The binder covered a largely helical surface of a bacterial phosphate transport regulator, where hydrophobic side chains lay among polar and acidic ones beside a short loop. The binder, a miniprotein of 69 residues, met this surface with its first two helices. All structures and binding effects described here were computed estimates that would need confirmation by experiment.

Target sequence: MGFSFFPKTPKFFDLFMKQSAKLIESVSILTELFHDFTDVEERCNRIHVIEDDANLIYYEVFRQLSKTFITPIDREDIHQINLAQKDVHNLINAVSTRIAICGFTRINNTAKEVVDHLNAMIVEVGRMLEKLGSRKEIEGNYKTVKQLKEDSETLLLLALEEIYGYNVNRPEVILDILDIIKWSQIYDRIEQAINRTEGLADIIQGIILKNA

Starting binder: MTYAELTAKLIDMVQSGGPPDEIYLTFRVVYKFDIAGYLARVAGGLTPEEVEARAQRELAPELAEVERL

Each candidate was made from the working design, the best binder up to that point, and compared with it. All changes were in the binder, and residues numbered above 150 belong to the target.

## Candidate 1: Q15Y and D34W

Q15Y with D34W underperformed in silico. On helix 2, D34 had hydrogen-bonded to the target's Y164 and S184, whereas tryptophan lay against L160 and bonded to D188. On helix 1, Y15 gained packing on L178, but elsewhere F27 lost V173 and Y38 lost L160. The new contacts apparently did not repay those given up.

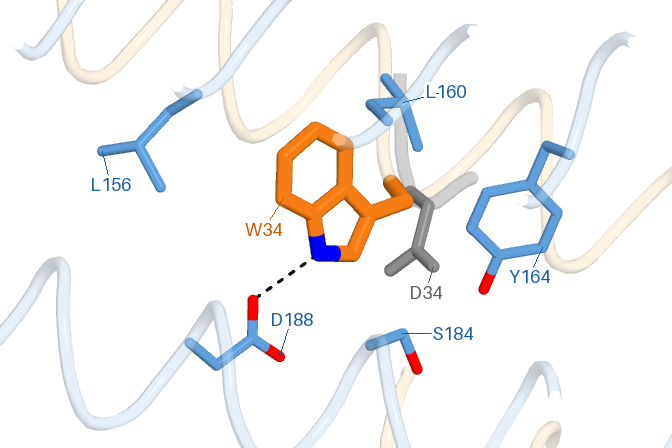
D34W is shown with the old side chain in gray, the new one in orange, and target residues including L160, Y164, S184 and D188 in blue. The close-ups each come from a single predicted structure, whose polar contacts are dashed; some don't hold up in repeat predictions, and the text doesn't count them.

## Candidate 2: I23W and D34W

Pairing I23W with D34W put the candidate far behind in the prediction, with no reliable placement on the target. I23, on helix 2, had only grazed I174 and I177. Two bulky rings may have been hard to accommodate, especially without the hydrogen bonds of D34.

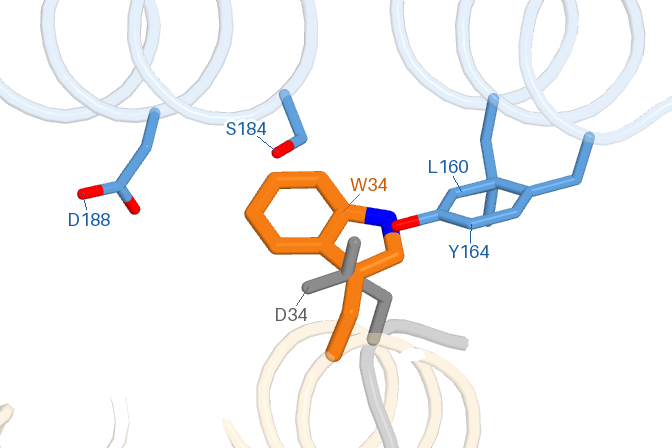
D34W is shown beside target residues L160, Y164, S184 and D188.

## Candidate 3: Y24L and F27I

With Y24L and F27I, both on helix 2, the modelled interface deteriorated severely, and the binder's position became uncertain. Y24 had hydrogen-bonded to the target's loop backbone at V168 and N169, while F27 had touched Y164, V168, V173, I177 and I180. Isoleucine probably could not span that patch, although neither change was tested alone.

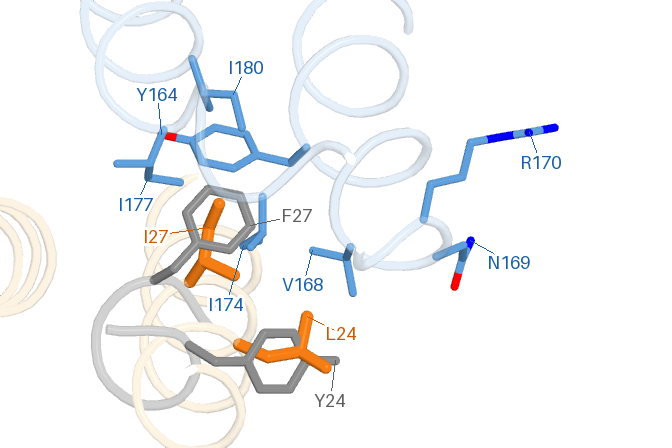
F27I and Y24L appear with target residues including Y164, V168, N169 and I177.

## Candidate 4: I35K and R41Q

The helix 2 changes I35K and R41Q came out behind in the prediction. K35 kept the contact with L160 and formed a salt bridge to E161, but neutral Q41 gave up the bridge to E191. Y24 also traded N169 for P171, and F27 lost V173. The new charge pair seemed insufficient compensation.

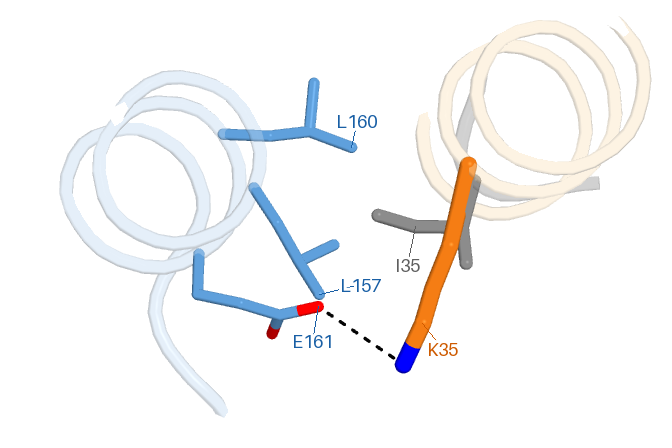
I35K is shown with target residues L157, L160 and E161.

## Candidate 5: V14I and F27K

The candidate carrying V14I and F27K underperformed badly in silico and yielded no dependable complex. V14, on helix 1, had rested on I177 and L178. Isoleucine added only one carbon there, so the likelier cause was a charged lysine facing the hydrophobic patch that F27 had covered.

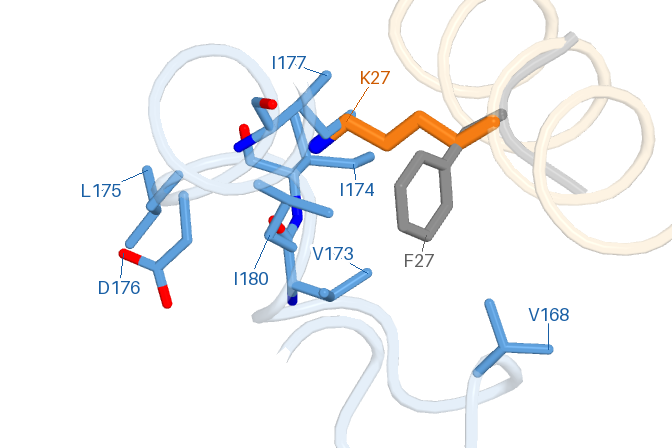
F27K is laid onto the earlier design's pose near target residues including V168, V173, I177 and I180.

## Candidate 6: F27K and D34L

F27K combined with D34L fell far behind in the prediction. No trustworthy arrangement emerged, plausibly because the pair removed both the aromatic packing of F27 and the hydrogen bonds of D34. Their separate costs could not be assigned.

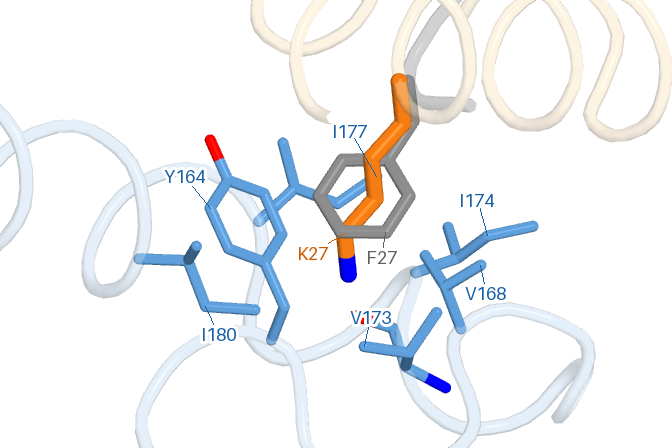
F27K is superimposed on the earlier pose beside target residues including Y164, V168, I177 and I180.

## Candidate 7: Y31V and A40L

With Y31V and A40L on helix 2, the modelled interface improved, and this became the working design. The smaller V31 kept contact with Y164 but released V168, while position 40 made no consistent target contact before or after. L39 gained packing on L157, and R41 lost its packing on E191 but kept the salt bridge. A smaller residue at 31 may have let the helix settle more favorably.

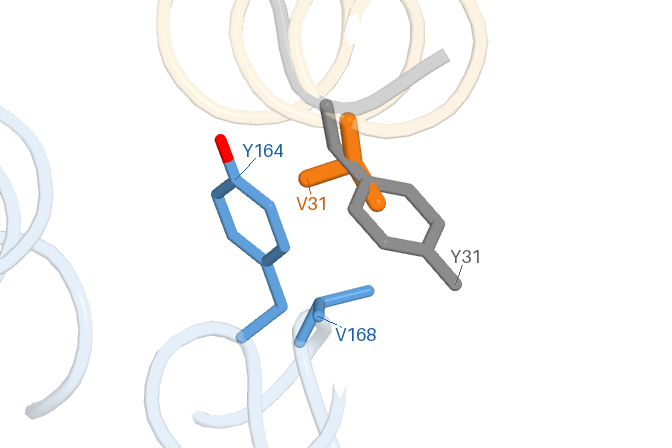
Y31V is shown with target residues Y164 and V168.

## Candidate 8: L39I

On its own, L39I underperformed in silico. Leucine had reached from helix 2 to the target's L157, but isoleucine held no stable contact. Because isoleucine branches nearer the backbone, the result suggested that shape mattered even between equally sized hydrophobic residues.

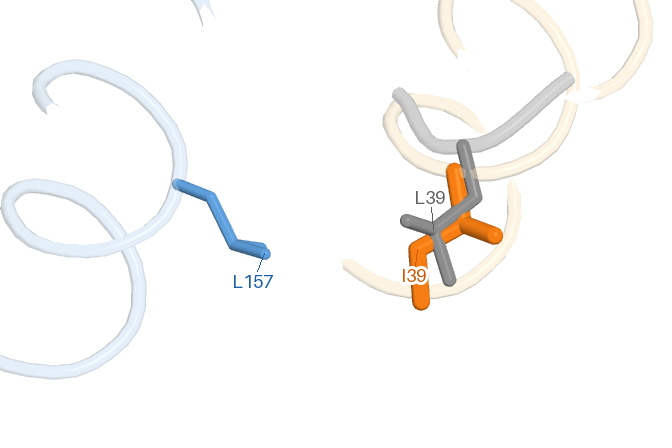
L39I appears beside target residue L157.

## Candidate 9: L10I and P20I

L10I and P20I together left the candidate far behind in the prediction. On helix 1, I10 touched I177 and I181, where leucine in the working design touched only I177. Early in helix 2, I20 packed against I174, which proline had merely brushed. These added contacts did not explain the result, though losing proline's backbone constraint may have mattered.

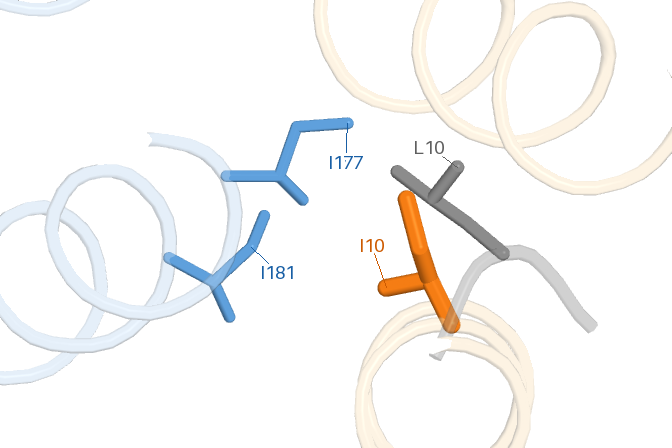
L10I is shown with target residues I177 and I181.

## Candidate 10: Q15E and D34E

Q15E with D34E came out about level in the prediction, and neither was carried forward. Position 15 still only skimmed L178. E34 kept the hydrogen bond to S184 and lost that to Y164, while packing on L160 and Y164; the binder's T7 also gained contact with I181. A longer acidic side chain thus appeared tolerable.

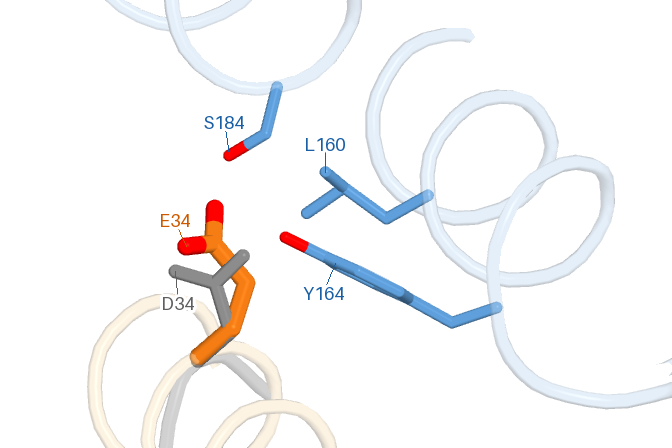
D34E appears with target residues L160, Y164 and S184.

## Candidate 11: Y3M

Y3M outperformed the working design in silico and was kept. The helix 1 tyrosine had made only glancing contact with Y164 and S184, and methionine had no lasting target contact, but T7 now packed on I181. Removing the tyrosine may have let helix 1 sit better, although the same T7 contact had accompanied no gain in candidate 10.

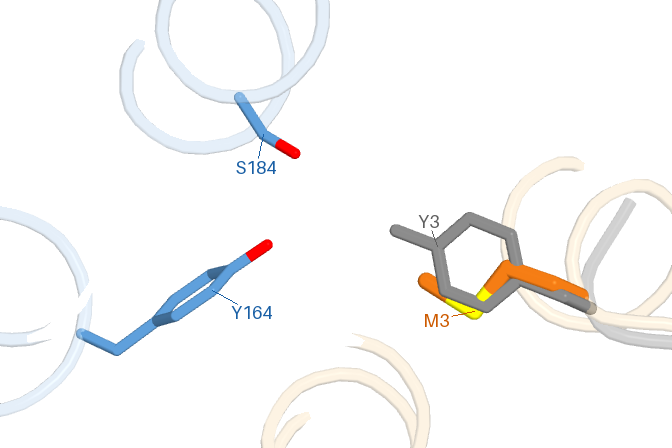
Y3M is shown near target residues Y164 and S184.

## Candidate 12: V31L and D34L

Under V31L and D34L, the modelled interface deteriorated sharply, and the binder could not be placed with confidence. Both replaced residues had touched Y164. The leucine side chain at 34 could form no hydrogen bonds, and the one at 31 may have added crowding.

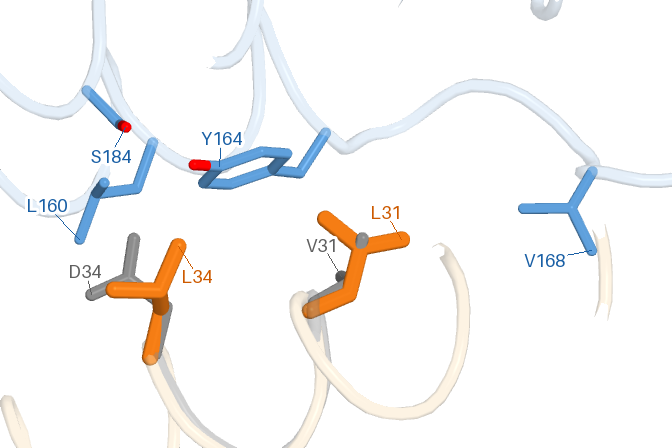
D34L and V31L appear with target residues L160, Y164, V168 and S184.

## Candidate 13: V31Y

Restoring the starting residue through V31Y put the candidate behind in the prediction. Tyrosine regained V168, but the binder's I35 lost the contact it by then made with Y164. This single change showed that valine was favored over tyrosine here, perhaps because it left room for I35.

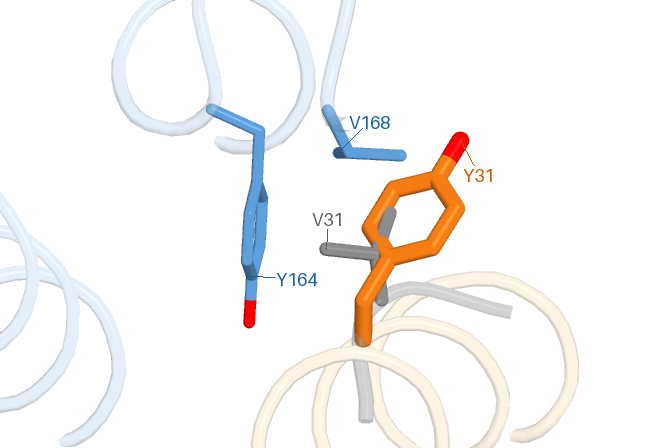
V31Y is shown beside target residues Y164 and V168.

## Candidate 14: L10F and P20F

The pair L10F and P20F underperformed by a wide margin in silico, leaving no credible bound arrangement. L10 had been lying against I177 and I181, where a ring may have been too large. As in candidate 9, however, P20 was replaced too, so either position could have been responsible.

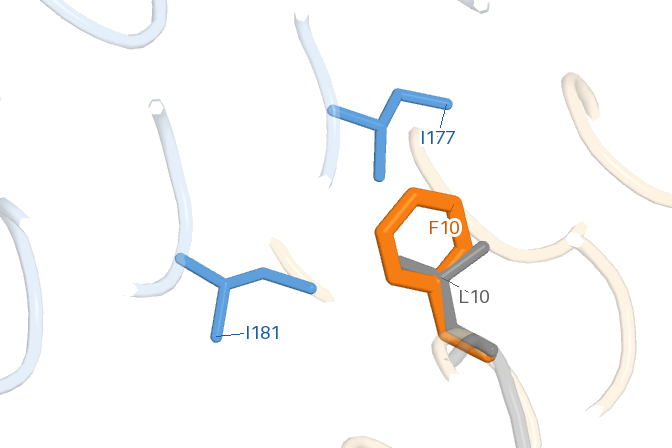
L10F is overlaid on the earlier design's pose with target residues I177 and I181.

## Candidate 15: M3F and Y24L

M3F with Y24L came out ahead in the prediction and became the working design. Position 3 remained without a persistent target contact. Y24 by now touched only V173, without its original hydrogen bonds, whereas L24 packed on P171 and I174. That hydrophobic fit was a plausible source of the gain, though it was not isolated. The result also pointed to F27I as the problem in candidate 3, albeit in a different background.

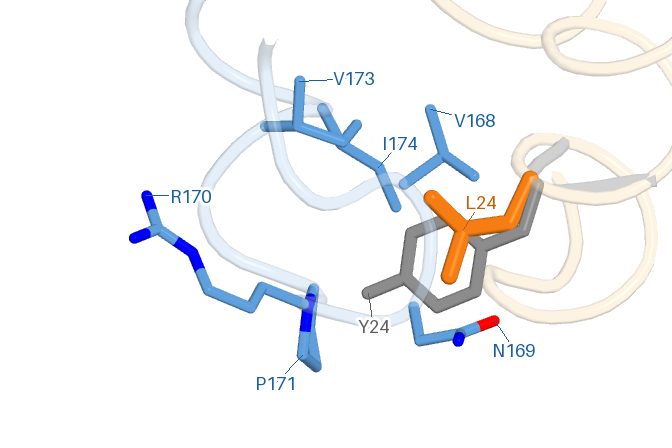
Y24L is shown with target residues including P171, V173 and I174.

## Candidate 16: R28H and R41Y

After R28H and R41Y on helix 2, the modelled interface deteriorated. H28 preserved the packing on V168, while Y41 exchanged the salt bridge to E191 for a hydrogen bond to N195. Together with candidate 4, this suggested that the positive charge at 41 was useful, although both candidates carried a second change.

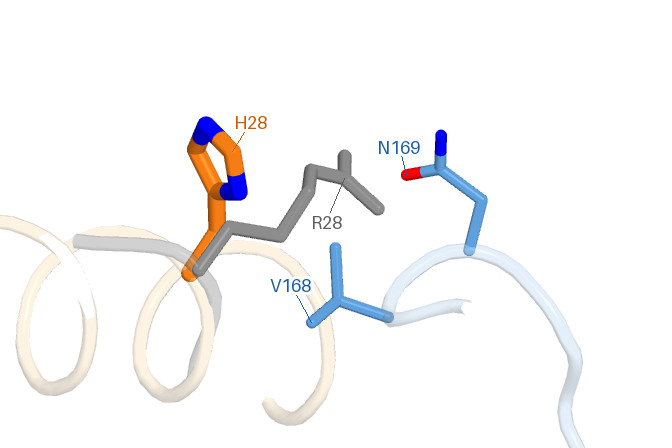
R28H appears beside target residues V168 and N169.

## Candidate 17: D34F

D34F alone fell far behind in the prediction. Phenylalanine lay against L160 and Y164 but could not hydrogen-bond to Y164 or S184, and I35 lost its contact with Y164. This was the clearest indication that hydrophobic packing could not replace the polar interactions at position 34.

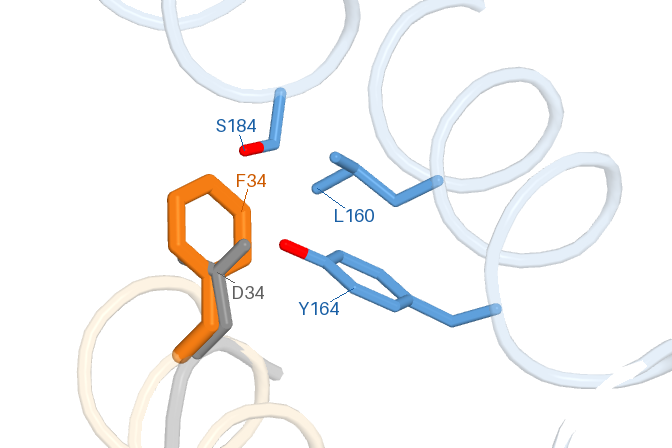
D34F is shown with target residues L160, Y164 and S184.

## The resulting design

Candidate 15 was the best overall, differing from the start by Y3F, Y24L, Y31V and A40L. It far outperformed the starting binder in silico, and its interface was predicted with confidence.

Final binder: MTFAELTAKLIDMVQSGGPPDEILLTFRVVVKFDIAGYLLRVAGGLTPEEVEARAQRELAPELAEVERL

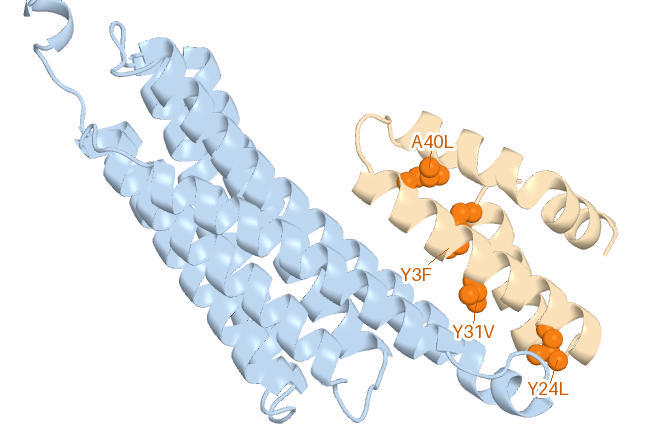
The whole final complex is shown with the target in pale blue, the binder in pale orange, and side chains that differ from the start as orange spheres.

The predictions favored a broad hydrophobic face with a few well-placed polar groups. On the binder's first helix, T7 and the aliphatic L10, I11 and V14 covered the target's I177, L178 and I181. On the second, I23 and L24 met I174, aromatic F27 spanned the patch from Y164 to I180, and compact V31 shared Y164 with I35. Farther along, Y38, L39 and V42 covered the stretch from E153 to L160, with Y38 also hydrogen-bonding to the E153 backbone. The preferred charged groups were an acidic side chain at 34 that reached S184 and an arginine at 41 opposite E191.

The predictions argued against a large hydrophobic residue at 34, tyrosine at 3 or 31, and isoleucine at 39. On the evidence of paired changes only, they also discouraged replacing F27 or R41, or altering L10 and P20 together.